User: The target is a WYL domain-containing protein from Ectothiorhodospiraceae, possibly just one domain of it: MLHRACVQRRAIPIEYVSKRRTAAIWFSPHTLVRDVARIHFRGYGSWSDNQPGYYVDLVPSRIYRVLGNSDHSRYVGPDADKEWNERVTLTFQLNPKLPENIRKTLCLEHEENRNRTVFDTLVIPDVRRALRRYVERSLQYRFFSGSLYHIWIPDNPPDP

The starting design is a 63-residue minibinder: MTIEEIVELVLEQADEITKNANGLEMTVIEFHPDYGNYSISYLDPKTKFKRDRFTLDIKGLLS

Here is the predicted structure of the unmutated complex.
Amino acid sequence: MLHRACVQRRAIPIEYVSKRRTAAIWFSPHTLVRDVARIHFRGYGSWSDNQPGYYVDLVPSRIYRVLGNSDHSRYVGPDADKEWNERVTLTFQLNPKLPENIRKTLCLEHEENRNRTVFDTLVIPDVRRALRRYVERSLQYRFFSGSLYHIWIPDNPPDP
Amino acid sequence: MTIEEIVELVLEQADEITKNANGLEMTVIEFHPDYGNYSISYLDPKTKFKRDRFTLDIKGLLS
């Protein structure tokens, strides 16, 4: 299974269901990420011996089947995962259209000093670039009293 | 201790962190078998604007 392959640093041959088709992949998991909605593994995917692979995020529930035994010699680790190894600082602005009572609530949750400072910016340093979209997604919306509000607006939208 | 038991222990620790720190948005688990340890990192945007991580030494468990 993926957890074992991740701990043992072994590549595992799987059939994976994507939006388009089911594909056979030699997958080398290196990190488990759990967010609010689900888990995924980040790792190296190899679809063909004749083409270079690349790093992907795979959702375990989309594995159709395991095709064989894991293989240490095929394992490709995280050292070459550029987006995993690159760190970025994410910055967000508080949505200026938020009602004042919601802004006050957010300020009280995030006040770290006694000083009265308007809380309208959130800075999260040292985020792995590969995690950027998940962090942005997790901060974007929040329920207050059954209504969904757009809370944090990223300063630098995701690159293409 | 087997690899399976180690994985269950790490997942239980991640579950306890999430349960004890209500409102965590993300937990990241990295295994370092060459050093016999793992790390659990988390994002908590509600109580702190920063994320912290925990590094647990499991070297004695990988015998």
């Amino acid at each position: 299974m993926l957890h074992r392959a991740c701990v043992q640093r072994r590549a595992i041959p799987i059939e994976y269901v994507s939006k388009r088709r089911t594909a056979a992949i030699w997958f080398s998991p290196h990190t488990l990420v759990r967010d609010v909605a689900r888990i995924h593994f980040r790792g190296y995917g190899s679809w063909s011996d004749n083409q270079p692979g690349y790093y992907v995020d795979l959702v375990p529930s989309r594995i159709y089947r395991v095709l064989g035994n894991s293989d240490h010699s095929r394992y490709v680790g995280p050292d070459a995962d550029k987006e995993w190894n690159e760190r970025v600082t994410l910055t967000f602005q508080l949505n200026p259209k938020l009602p004042e009572n919601i802004r006050k609530t957010l300020c009280l949750e995030h006040e770290e000093n006694r000083n009265r400072t308007v809380f309208d910016t959130l800075v999260i340093p040292d985020v792995r670039r590969a995690l950027r979209r998940y962090v942005e997604r997790s901060l974007q919306y929040r329920f207050f009293s059954g209504s969904l509000y757009h809370i944090w607006i990223p300063d630098n939208p995701p690159d293409p | 201790m087997t690899i399976e038991e180690i994985v269950e222990l790490v997942l239980e620790q991640a579950d306890e962190i999430t349960k004890n720190a209500n409102g965590l948005e993300m937990t990241v688990i990295e295994f370092h078998p060459d050093y016999g340890n793992y790390s659990i990192s988390y994002l908590d945007p509600k109580t702190k604007f920063k994320r912290d991580r925990f590094t647990l030494d499991i070297k004695g468990l990988l015998s």

Where does it sit?

Advisor: The binder's first strand pairs with the target strand around L32 and R34, while its helix lies against target H3, R4 and V7. All structures and outcomes here are computed, with each substitution's effect inferred from how a predictive model rates the interface. Each variant is compared with the template, the best design so far.

User: What does E to W at position 4, in the helix, do?

Advisor: It is expected to reduce affinity sharply. Binder E4 forms a salt bridge with target R4, which tryptophan cannot replace, and the variant has no reliable docked structure. Lost charge or added bulk could be responsible.

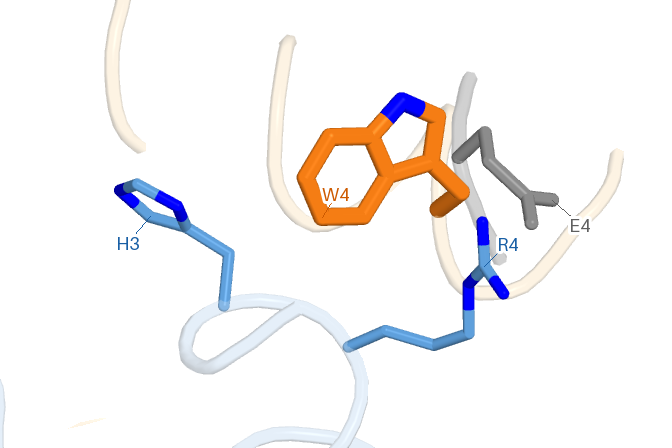
E to W at position 4 near target H3 and R4, with the old side chain gray, the new one orange and target residues blue. Here and below, any dashes link polar atoms that lie close in one sampled model; the text follows the consensus of the predictions, so the two can differ.

User: And F to L at position 49, in the third strand?

Advisor: Predicted binding is essentially unchanged. Binder F49 only grazes target I124, while leucine rests against target V127, so a smaller hydrophobic group seems to serve equally well. The template keeps phenylalanine.

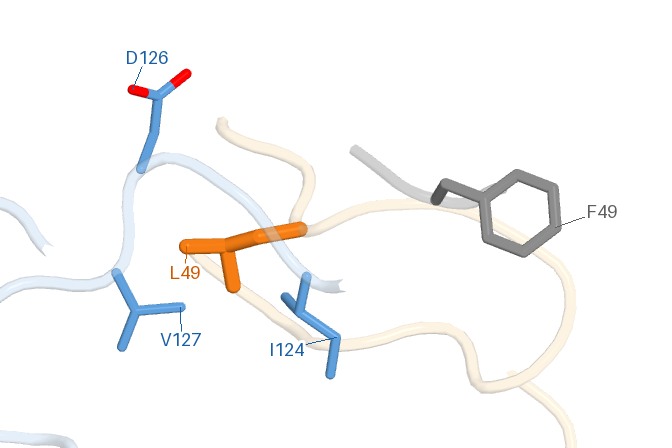
F to L at position 49, with target I124, D126 and V127.

User: What about A to L at position 14?

Advisor: This is a much poorer predicted binder. The helix alanine just brushes target R34, and with leucine the model cannot place the binder with confidence. There may be too little room for a larger side chain.

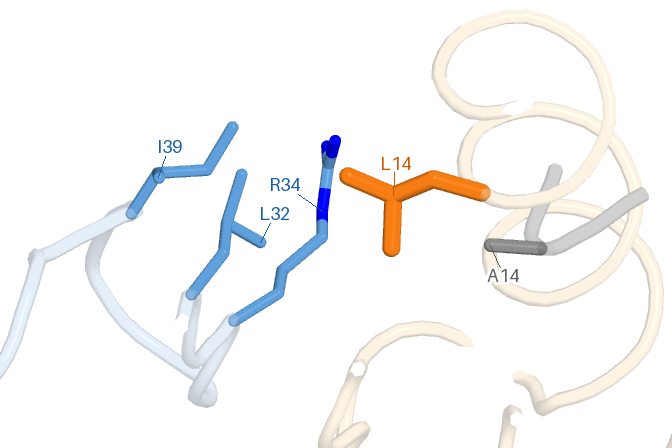
A to L at position 14, with target L32, R34 and I39.

User: How does I to W at position 29, in the first strand, fare?

Advisor: It is far inferior by the score. Binder I29 hydrogen-bonds to target L32 backbone to backbone and also packs against it. Tryptophan yields no dependable pose, perhaps because its broad ring crowds the paired strands.

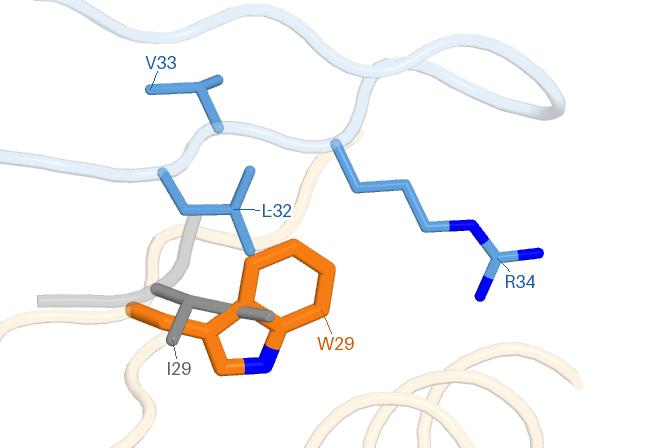
I to W at position 29, with target L32, V33 and R34.

User: Further along that strand, F to K at position 31?

Advisor: Predicted binding is greatly reduced. The binder's phenylalanine lies on target C6 and V7, and its backbone hydrogen-bonds to target R9. With lysine no convincing complex emerges, plausibly because a charge suits that nonpolar patch poorly.

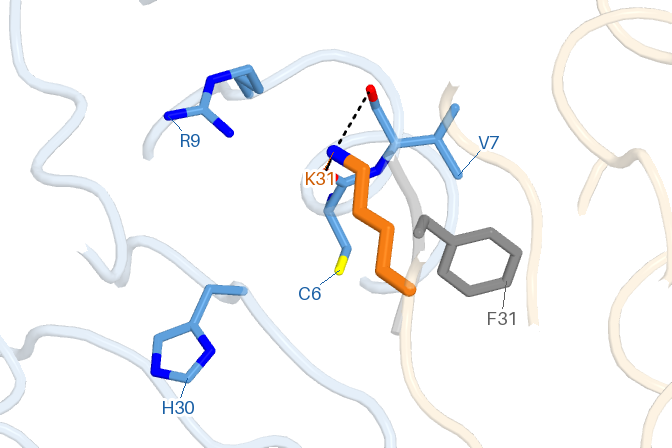
F to K at position 31, with target C6, V7, R9 and H30.

User: And I to H at position 29?

Advisor: Affinity is expected to fall steeply, and the binder's placement becomes uncertain. Histidine is smaller than tryptophan, so bulk may not be the whole explanation. Both lack isoleucine's branched aliphatic shape against target L32.

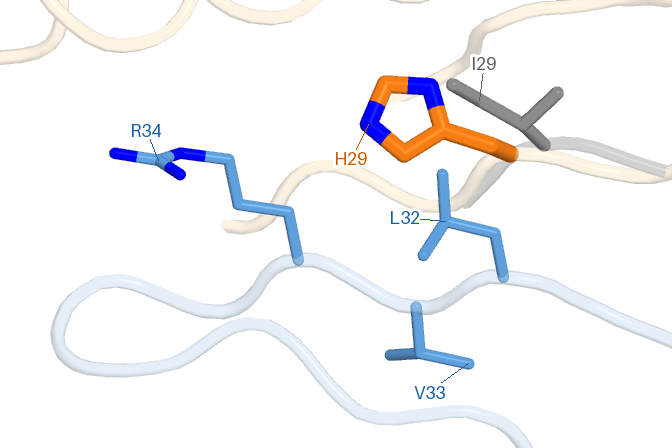
I to H at position 29, with target L32, V33 and R34.

User: What happens with D to P at position 15, in the helix?

Advisor: The variant is a poorer predicted binder. Aspartate's salt bridge with target R34 disappears, and proline makes no lasting contact. The binder shifts: its I3 leaves target V7 and Q8 for I39, F41 and P60, and its E4 loses target R4. Proline may distort the helix besides removing the charge.

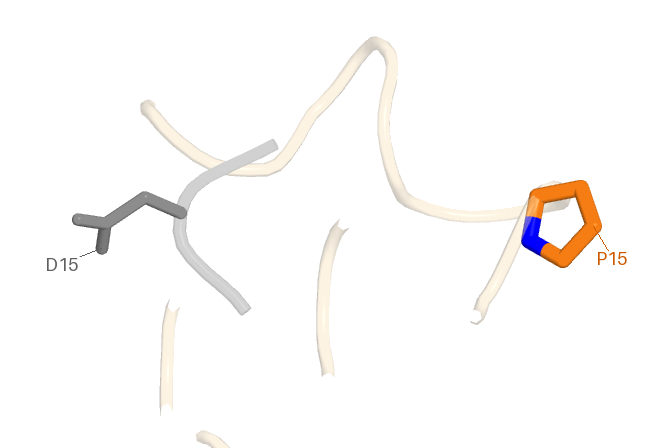
Close-up of D to P at position 15.

User: What about F to S at position 49?

Advisor: Predicted binding is reduced. Serine gives up the light touch on target I124, and binder V28 loses its packing on target V33. Since leucine is tolerated, this position seems to need some hydrophobic bulk.

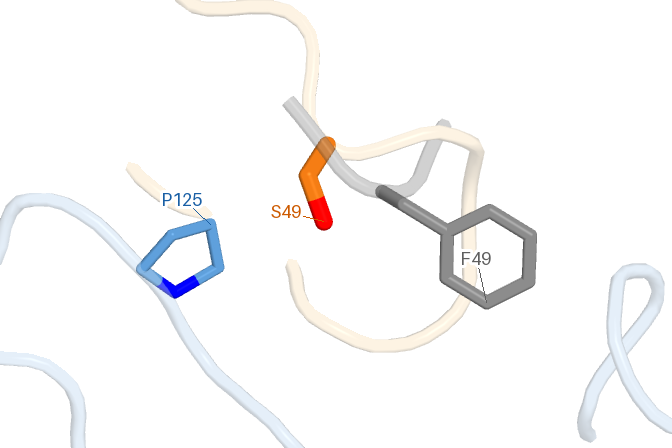
F to S at position 49, with target P125.

User: And F to L at position 31?

Advisor: It is far inferior by the score, with no trustworthy pose. Leucine is nonpolar, so hydrophobicity alone apparently cannot replace the ring on target C6 and V7.

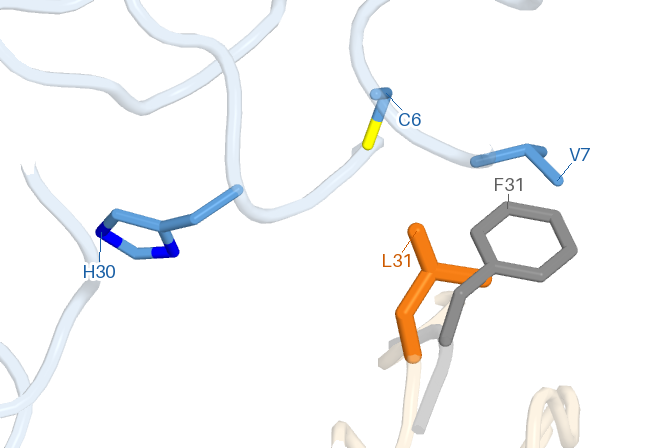
F to L at position 31, with target C6, V7 and H30.

User: How about F to M at position 31?

Advisor: This is expected to reduce affinity greatly, and the docking is again unresolved. Methionine is flexible but offers target C6 and V7 no flat face. Together with lysine and leucine, it suggests that phenylalanine's aromatic shape matters.

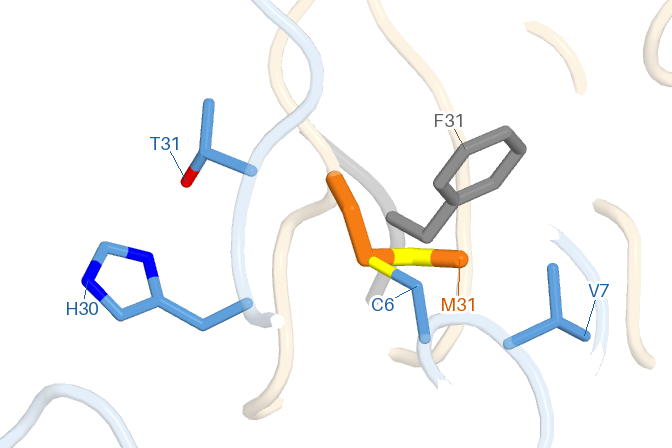
F to M at position 31, with target C6, V7, H30 and T31.

User: What does T to N at position 47, in the third strand, do?

Advisor: It is expected to enhance affinity greatly. Threonine has no stable contact, whereas asparagine packs against target L122. Binder L11, D15 and L24 also gain packing on target I39, R34 and V135 respectively, although binder E30 loses target W84 and R128. Asparagine favors tight turns and may seat the nearby loop better. This variant becomes the template.

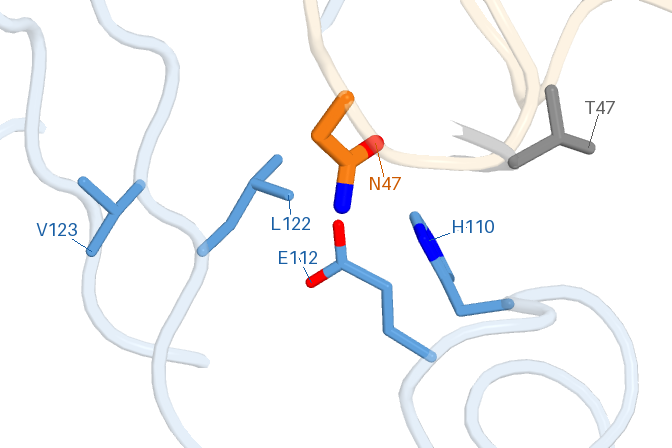
T to N at position 47, with target H110, E112, L122 and V123.

User: And D to L at position 52, in the same strand?

Advisor: Predicted binding stays about level. Neither side chain engages the target consistently, which probably explains the indifference. The template keeps aspartate.

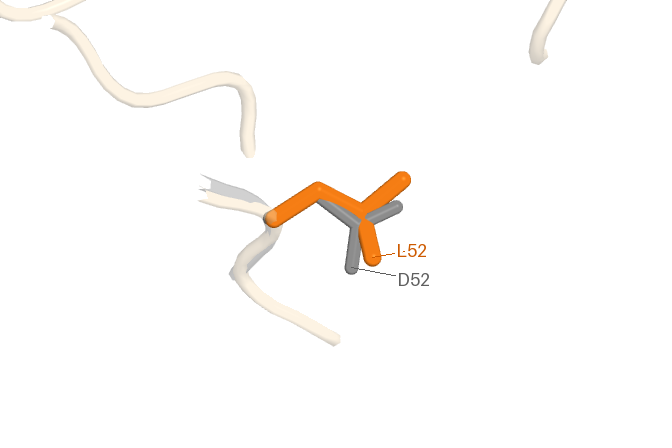
Close-up of D to L at position 52.

User: What about I to Q at position 3, in the helix?

Advisor: That gives a much poorer predicted binder. Isoleucine packs on target R4, V7 and Q8. Glutamine adds a hydrogen bond to R4 but loses V7, and binder D15, L24 and M26 lose packing too. The polar bond, and some contacts gained elsewhere, seem a poor trade for that nonpolar fit.

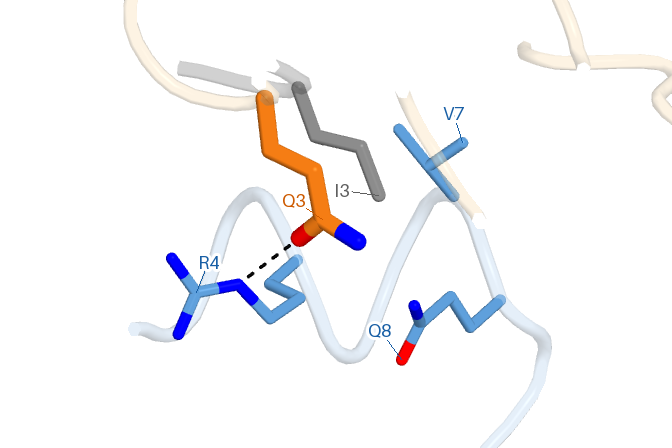
I to Q at position 3, with target R4, V7 and Q8.

User: How does K to P at position 46, in a loop, fare?

Advisor: It is inferior by the score. Lysine only skims target E112, while proline packs on target H110 and L122. However, binder D15, L24 and M26 lose packing on target R34, V135 and Y134 respectively. A stiffer loop may gain locally at the expense of the wider fit.

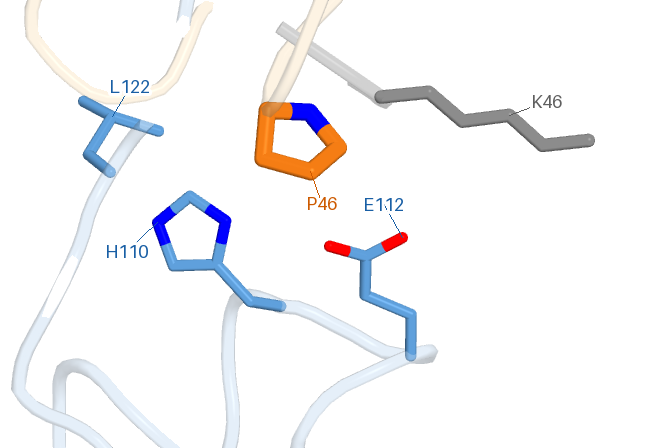
K to P at position 46, with target H110, E112 and L122.

User: And L to D at position 24, in the loop before the first strand?

Advisor: Predicted binding is reduced. Leucine covers target V135 and L139, whereas aspartate hardly reaches target S138. Binder L43 picks up L139, but a carboxylate is probably a poor match for this hydrophobic helix face.

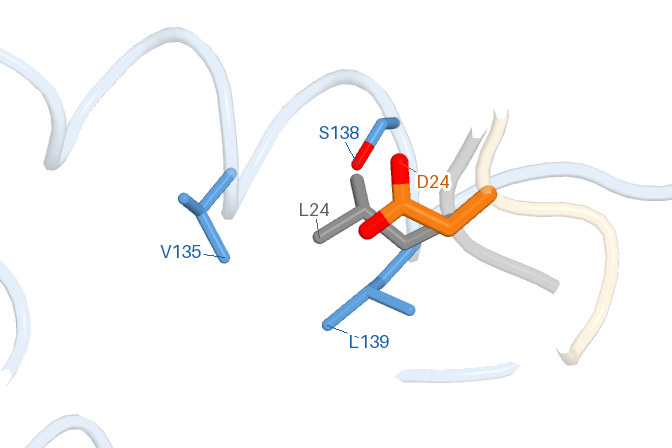
L to D at position 24, with target V135, S138 and L139.

User: What about I to M at position 29?

Advisor: Expected affinity drops sharply. Methionine keeps both the backbone pairing and the packing with target L32, so local contacts do not explain it. Binder L11, D15 and L24 lose packing, while binder E30 regains target W84 and R128. Isoleucine's beta-branching, absent from tryptophan, histidine and methionine, may help hold the strand in shape.

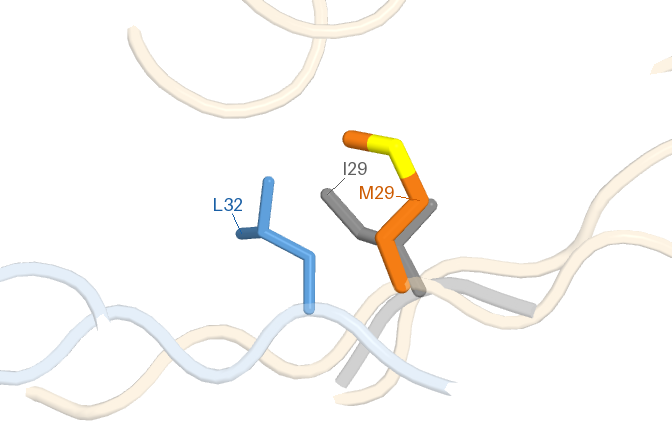
I to M at position 29, with target L32.

User: And G to L at position 36, in the second strand?

Advisor: Predicted binding is greatly improved. Neither residue makes a persistent target contact, but the pose shifts. Binder I3 and E4 gain packing on target H3, and the backbone of binder L11 hydrogen-bonds to target R34, while some packing on target Q8, I39 and R34 is lost. The effect looks indirect, perhaps from leucine firming up the strand. This substitution is carried forward.

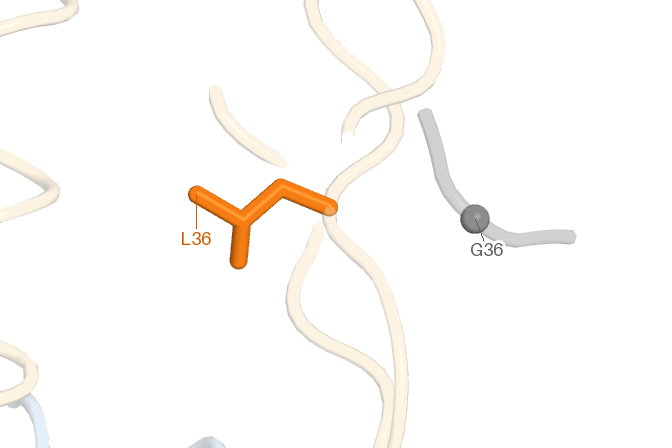
Close-up of G to L at position 36.

User: Which design comes out best overall?

Advisor: The one combining T to N at position 47 with G to L at position 36: MTIEEIVELVLEQADEITKNANGLEMTVIEFHPDYLNYSISYLDPKNKFKRDRFTLDIKGLLS

It is a far better predicted binder than the start, with a confidently modelled interface in which binder N47 hydrogen-bonds to target E109 and R142.

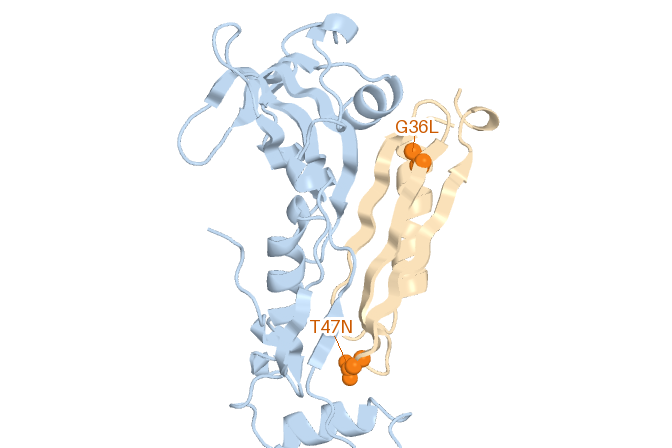
The whole final complex, with the target pale blue, the binder pale orange and the side chains that differ from the start as orange spheres.

User: So what does this target want from a binder?

Advisor: The predictions favor a strand paired with target L32 and R34, with branched isoleucine at binder position 29 and phenylalanine at 31 over target C6 and V7. In the binder's helix they favor hydrophobic I3 against target V7, a small residue at 14, and acidic residues at 4 and 15, the latter facing target R34.

They also favor leucine at binder position 24 on target V135 and L139, a sizeable hydrophobic group at 49, asparagine at 47 and leucine at 36, while 52 appears tolerant. They argue against polar replacements at binder positions 3, 24 and 49, proline at 15 or 46, added bulk at 4 or 14, and even the conservative swaps tried at 29 and 31.